User: The target is an anti-sigma factor antagonist from Streptomycetaceae.

Target sequence: MALRVNEGDQDGWAVIQVSGEMDLVTSPVLRQRVHEAVADGRRRLVVDLSEVLFCDSSGVGVLIATRRLIRSCQGELRLILPAQGAEDGSHVNRVLAALGVRRLFSVYADVDTAVLDSVPPLSA

Starting minibinder sequence: QRFTPAQRRQARRFLPNVAEDLYDLVPQVVEQIARELRRDGFSLEEVRRALAANLPEPIARRQMAIIERQYQ

Backbone model:
Amino acid sequence: MALRVNEGDQDGWAVIQVSGEMDLVTSPVLRQRVHEAVADGRRRLVVDLSEVLFCDSSGVGVLIATRRLIRSCQGELRLILPAQGAEDGSHVNRVLAALGVRRLFSVYADVDTAVLDSVPPLSA
Amino acid sequence: QRFTPAQRRQARRFLPNVAEDLYDLVPQVVEQIARELRRDGFSLEEVRRALAANLPEPIARRQMAIIERQYQ
């Protein structure tokens, strides 16, 4: 039930690592931390969802709102989801696909590849 | 229902944030959120009040129409 949000910086990207469950009760924590990063002038944002075990459509709503905010300031949002075939790591990817919104996001397998401009995002 | 009574009380405090996030969500996401809100025990009336208080009226009306269909 708990959601944990940790912040870092890598190669000029703000990195927000999320773990636990993203739902109606917990997703506002992520929303607030994203807003704070943007208020601090960050425009290149990685949201690492690789340790998210559950995400409902309220959680997806926060991700879409995050995308809107970052695009409104001419920034860039990249998501980390586990690679296909990883056990239990594909839940968020499946939820995004089921809701028809997966292709809105640039998705990467890990932060190290997400901060390299030479690595393209994973196929939708 | 997915939440304990204490968790539902906490979630009600965040209903304004959920309403704000609806601003430009596509209908299929709004539909699923609405089904989850109904499943979690939020009444249509409290959802309507949250949208009216936190979104511009045309947006609130549009999203509320989608939500109402899920409560039928």

Model: All structures here are computed models of target and binder, so the binding outcomes are predicted rather than measured.

User: I only have budget for variants that improve binding. Does Phe14Asn in the binder qualify?

Model: It qualifies; predicted binding goes up sharply. Phe14, in the binder's first helix, rests against target Pro28. Asparagine keeps that contact and adds hydrogen bonds to the target backbone at Leu24 and Val25. Its amide can pair with exposed backbone as a phenyl ring cannot, which probably explains the gain. This variant becomes the parent, the design on which further swaps are made.

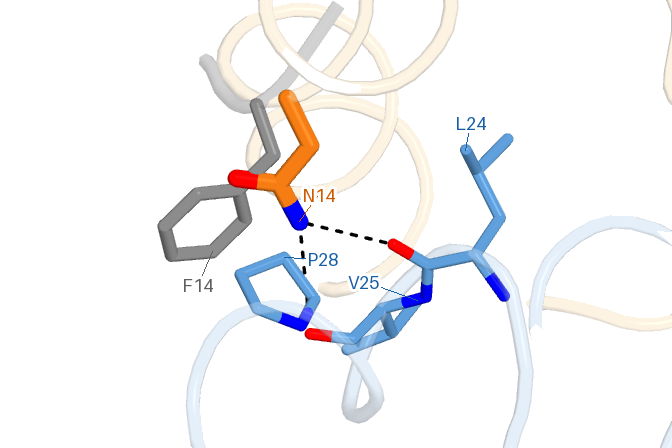
Phe14Asn, with the old side chain gray, the new one orange, and target Leu24, Val25 and Pro28 blue. Throughout, dashed lines are the polar contacts of just the one model drawn; the description keeps to bonds found in a majority of the models.

User: So if I introduce Ala11Val, does binding go down?

Model: Yes, it is predicted to drop. Ala11 in the first helix sits against target Leu24. Valine reaches target Val25 as well, but binder Asn14 loses both backbone hydrogen bonds. The branched side chain may hold the helix too far from that target loop, so the parent keeps alanine.

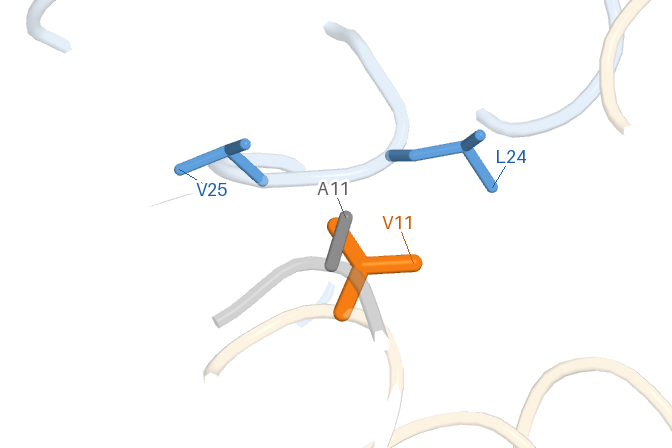
Ala11Val beside target Leu24 and Val25.

User: Does the Asn14Met variant bind the target more tightly than the parent does?

Model: No, far less tightly in the prediction. Methionine still meets target Pro28, but the hydrogen bonds to the target's Leu24 and Val25 disappear. Together with the phenylalanine result, this suggests that nonpolar packing alone serves the position poorly. Asn14 stays.

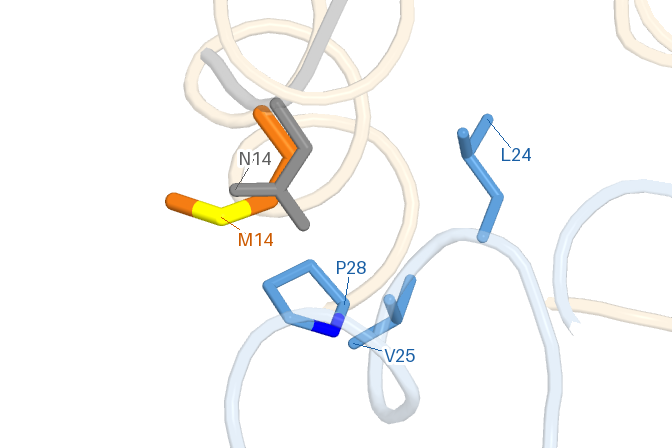
Asn14Met near target Leu24, Val25 and Pro28.

User: Does Asn17Leu earn a place in my budget?

Model: It does; predicted binding goes up. Asn17 in the first helix lies against target Arg31, while leucine spans both that residue and target Pro28. The proline ring and the carbon stem of arginine offer a nonpolar surface that plausibly suits leucine better. The swap joins the parent.

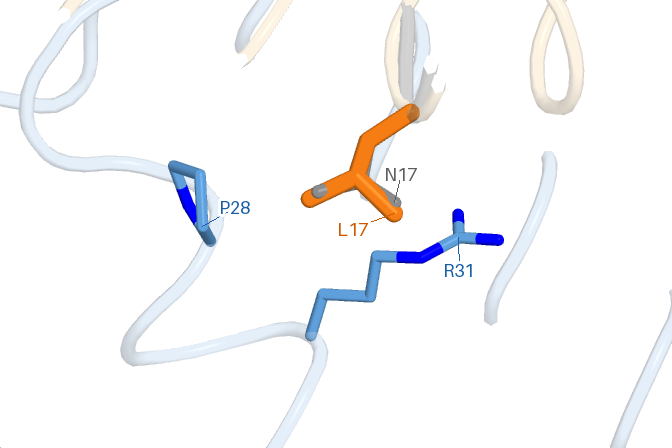
Asn17Leu with target Pro28 and Arg31.

User: If I introduce Gln1Arg, does binding fall?

Model: No, it is predicted to hold steady. Gln1, at the tip of the binder's opening loop, has no lasting partner. Arginine forms salt bridges with target Glu21 and Asp23 and meets target Phe54, which binder Arg2 releases. Since Arg2 already pairs with those acids, the new charge may be redundant. The parent keeps Gln1.

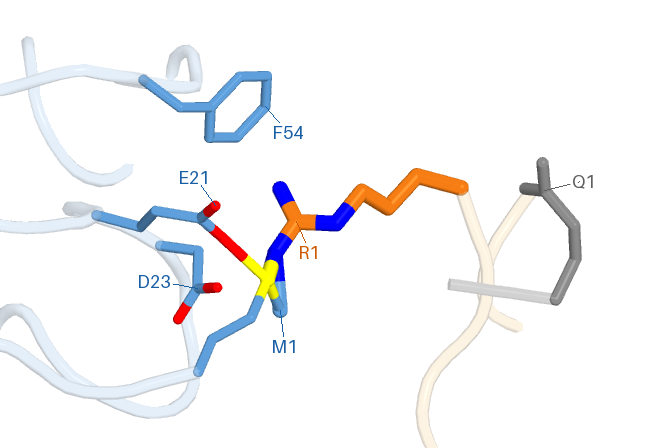
Gln1Arg near target Glu21, Asp23 and Phe54, with the old binder overlaid on the new pose.

User: Does Glu36Tyr bind more tightly than the parent?

Model: No, it is predicted to bind far less tightly. Glu36, in the binder's second helix, hydrogen bonds to both the side chain and backbone of target Ser57, despite the nearby negative charge of target Asp56. With tyrosine, the modelled placement is too uncertain to read contacts from. The ring may simply not fit there, and Glu36 stays.

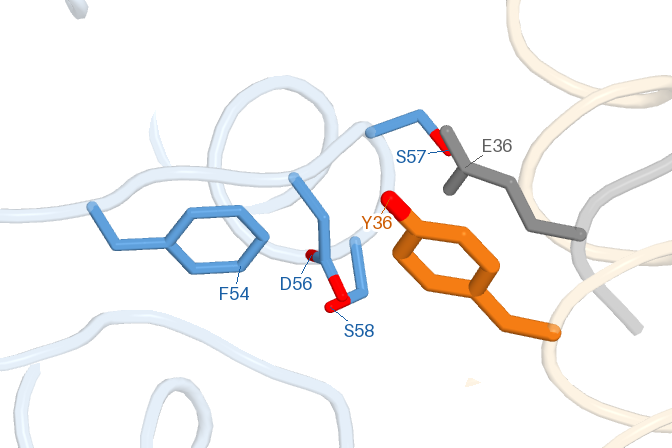
Glu36Tyr with target Phe54, Asp56, Ser57 and Ser58.

User: Is Ile33Val together with Phe42Val worth my budget?

Model: It isn't; predicted binding goes down steeply. Ile33 in the second helix touches target Ser57 and Ser58, whereas valine keeps only Ser57, adding a hydrogen bond through its own backbone. In the loop beyond, binder Phe42 covers target Leu24, which valine no longer reliably reaches. Binder Leu37 picks up some of that contact. Lost packing is a likely cause, but this trial cannot separate the swaps, and neither is kept.

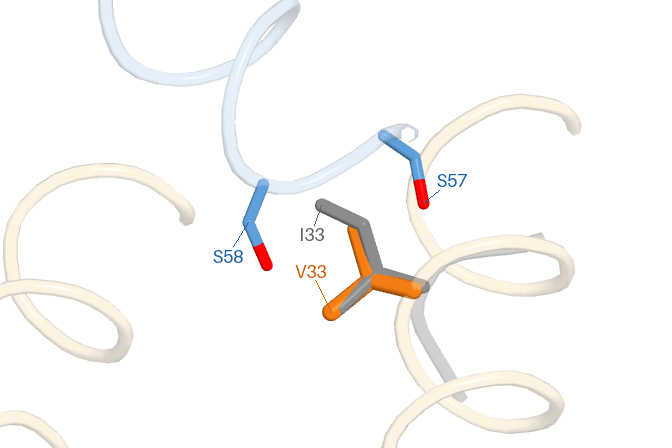
Ile33Val beside target Ser57 and Ser58.

User: So if I introduce Asp21Gln, does binding go down?

Model: Yes, modelled binding drops. Asp21, late in the first helix, forms a salt bridge with target Arg31 and fits against target Gly61 and Ala65. Neutral glutamine settles against target Gly61 and Val62 without the bridge. The missing charge pair is the likeliest cost, so the parent retains aspartate.

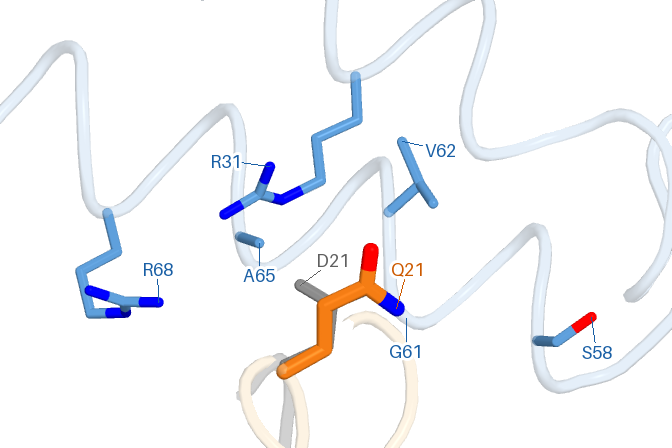
Asp21Gln among target Arg31, Gly61, Val62 and Ala65.

User: Does a variant with both Ala11Leu and Leu17Val bind more tightly than the parent?

Model: No, much less tightly, by prediction. In the first helix, Leu11 touches target Leu24 as alanine does, while Val17 keeps target Arg31 but loses Pro28. Target Leu24 also loses its hydrogen bond to binder Asn14 and its contact with binder Phe42. Crowding at position 11 would echo the earlier valine there, though either swap could be responsible. Both are left out.

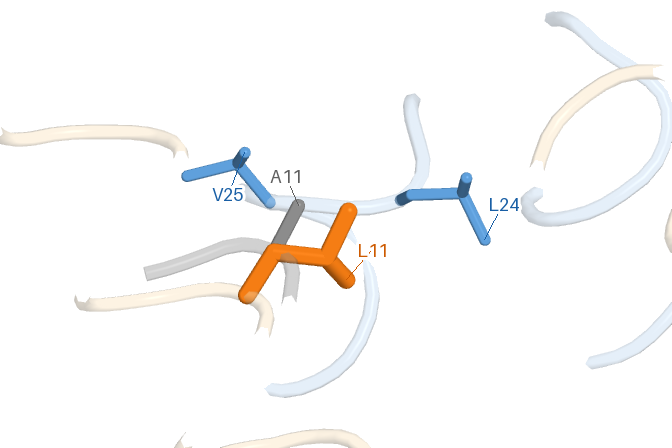
Ala11Leu next to target Leu24 and Val25.

User: With my budget limited to improvements, does Phe3Leu qualify?

Model: It doesn't; expected binding goes down a long way. From the opening loop, Phe3 lies over target Leu24 and Val25, but leucine only grazes Val25. Binder Arg2 also slips off target Phe54. A broad aromatic ring seems to cover this hydrophobic patch better than leucine can, and the parent is unchanged.

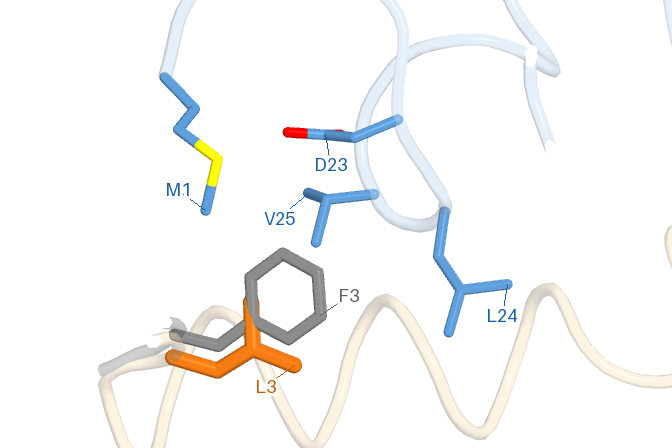
Phe3Leu near target Asp23, Leu24 and Val25.

User: If I make Glu36Gln, does binding weaken?

Model: Yes, the predicted drop is large. Glutamine removes the charge repulsion with target Asp56 and still hydrogen bonds to target Ser57, but loses the bond to that serine's backbone. Glutamate accepts hydrogen bonds through both carboxylate oxygens, and that double hold apparently outweighs the repulsion. Glu36 remains.

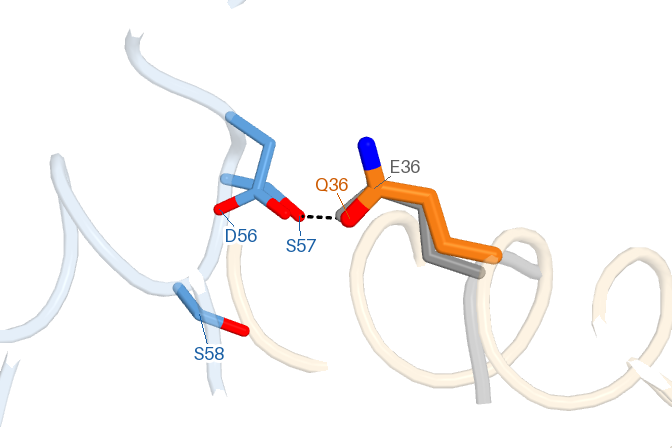
Glu36Gln with target Asp56, Ser57 and Ser58.

User: Does combining Phe3Tyr with Ile33Tyr give tighter binding than the parent's?

Model: Yes, it is predicted to bind more tightly. Tyr3 keeps a ring against target Val25, reaches target Asp23, and trades packing against target Leu24 for a hydrogen bond to its backbone. Tyr33 only brushes target Ser57 and Ser58, which isoleucine contacts more fully, and binder Leu15 now meets target Leu24. The new hydrogen bond is an appealing explanation, but neither swap is tested alone. Both enter the parent.

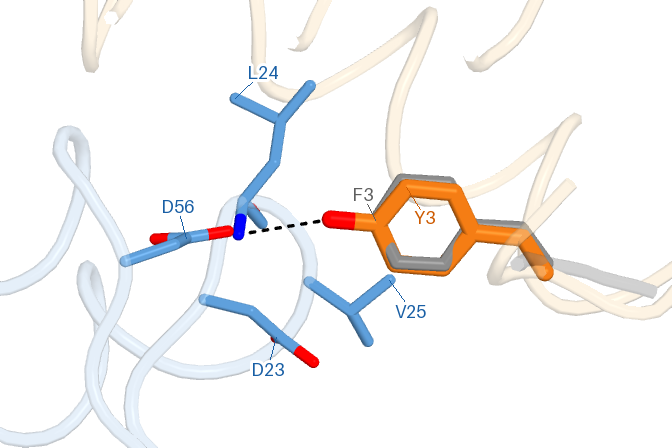
Phe3Tyr beside target Asp23, Leu24, Val25 and Asp56.

User: Does Arg2Asn plus Val29Trp qualify for my budget?

Model: It doesn't; computed binding falls sharply. In the opening loop, Asn2 gives up arginine's salt bridges to target Glu21 and Asp23 and its contact with target Phe54. In the second helix, Val29 hardly reaches the target, whereas tryptophan presses against its Val60, Gly61, Ile64 and Leu99. Binder Asp21 and Leu25 each lose some packing. Lost charge pairing, crowding or both could be at fault, and neither swap goes forward.

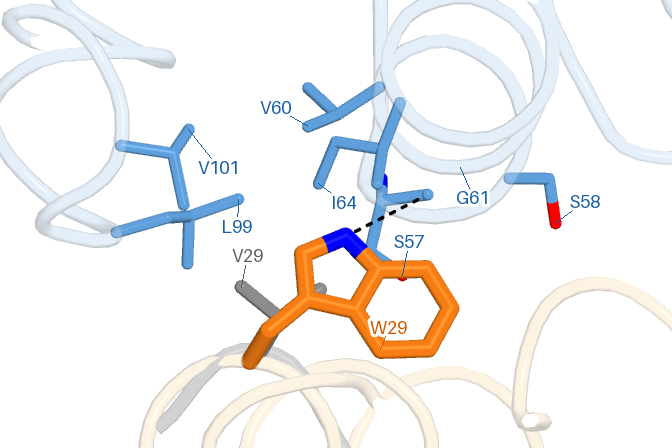
Val29Trp facing target Val60, Gly61, Ile64 and Leu99.

User: So with Glu36Asn, does binding go down?

Model: Yes, it drops heavily in the prediction. The shorter asparagine hydrogen bonds to the side chain of target Ser57, but loses glutamate's bond to its backbone and the packing against target Asp56 and Ser57. Both amides thus miss the same backbone bond, supporting the idea that it matters. The parent keeps glutamate.

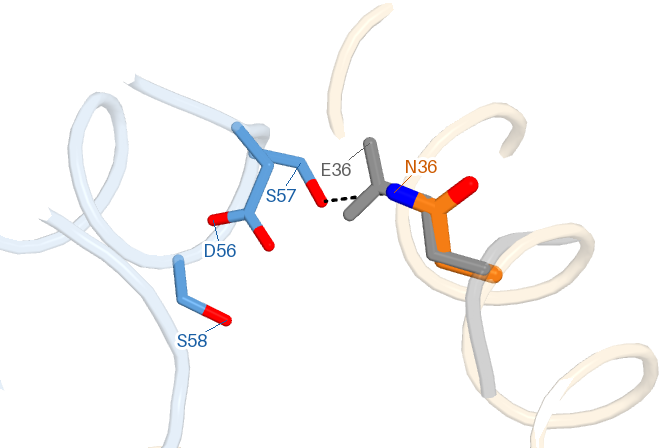
Glu36Asn near target Asp56, Ser57 and Ser58.

User: Does the Val18Gln variant hold the target more tightly than the parent does?

Model: No, far less tightly, as modelled. Val18 in the first helix nestles against target Leu24. Glutamine keeps that contact, touches target Ser58 and hydrogen bonds to target Ser27, so the contacts alone don't explain the loss. Burying a polar amide may cost more than the new bond repays. Val18 stays.

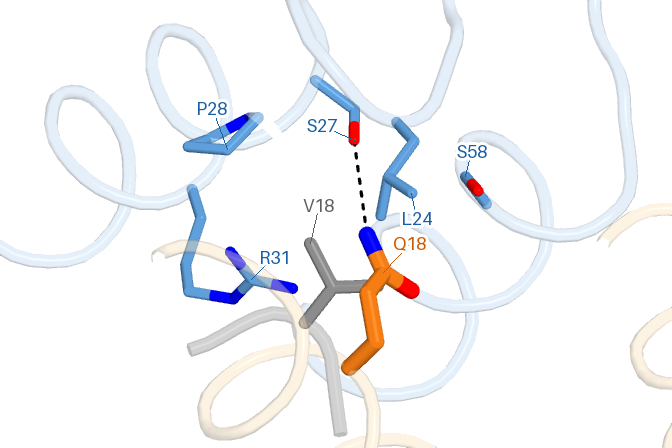
Val18Gln among target Leu24, Ser27 and Ser58.

User: Is Leu25Ala an improvement I should budget for?

Model: It isn't; predicted binding is flat. Leu25, in the loop between the first two helices, leans on target Gly61 and Ile64. Alanine makes no persistent contact, while binder Val18 gains one with target Ser58. The leucine's packing seems dispensable or easily offset, but without a gain the parent stands.

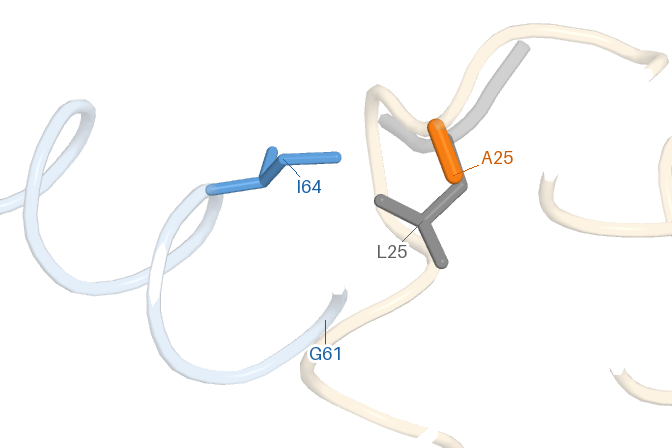
Leu25Ala opposite target Gly61 and Ile64.

User: If I introduce Gln28Pro and Gln32Ser together, does binding go down?

Model: No, it is expected to hold steady. In the second helix, both glutamines touch target Leu99, with Gln28 also bonding to the backbone of target Ala98 and Gln32 resting on target Ser57. Pro28 loses that bond and only skims Leu99, while Ser32 hydrogen bonds to Ser57. Binder Val29 gains firmer contact with target Leu99, so gains and losses may cancel. Neither swap is kept.

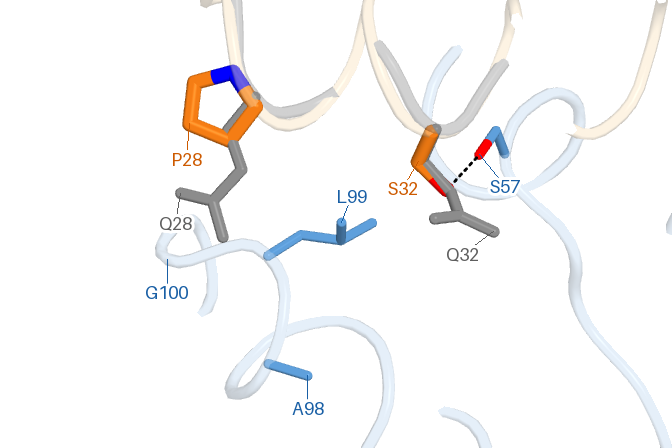
Gln32Ser and Gln28Pro with target Ser57, Ala98, Leu99 and Gly100.

User: Which design comes out best overall?

Model: The parent carrying Phe3Tyr, Phe14Asn, Asn17Leu and Ile33Tyr does. It is predicted to bind far better than the start, and its interface is modelled with confidence.

Its sequence is: QRYTPAQRRQARRNLPLVAEDLYDLVPQVVEQYARELRRDGFSLEEVRRALAANLPEPIARRQMAIIERQYQ

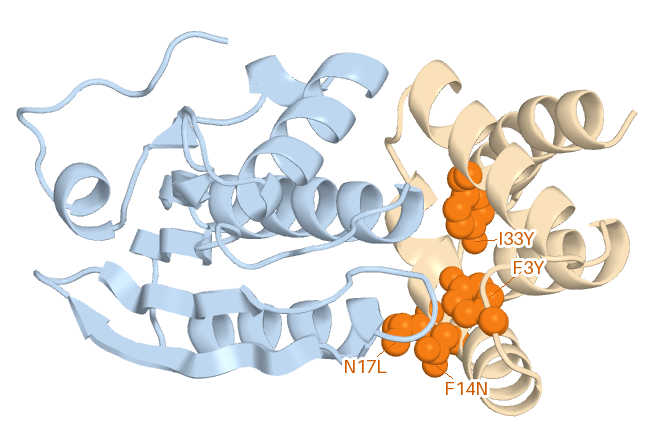
The final complex, with the target pale blue, the binder pale orange and side chains that differ from the start as orange spheres.

User: What does this target want from a binder?

Model: The predictions favor a binder that surrounds the target's Leu24 and Val25 with nonpolar groups while hydrogen bonding to their backbone. On the binder, that means asparagine at 14, an aromatic ring at 3, a small alanine at 11 and a nonpolar valine at 18. They also favor leucine at 17 across target Pro28 and Arg31, aspartate at 21 to pair with that arginine, and glutamate at 36 to hold both side chain and backbone of target Ser57.

Binder Arg2, Tyr33 and Phe42 look worth keeping, though their evidence comes from paired swaps, while positions 1, 25, 28 and 32 tolerate the changes tried. The predictions argue against extra bulk at 11, a hydrophobic residue at 14, a polar amide at 18, losing the ring at 3, and neutralizing 21 or 36, even when a nearby like charge makes that tempting.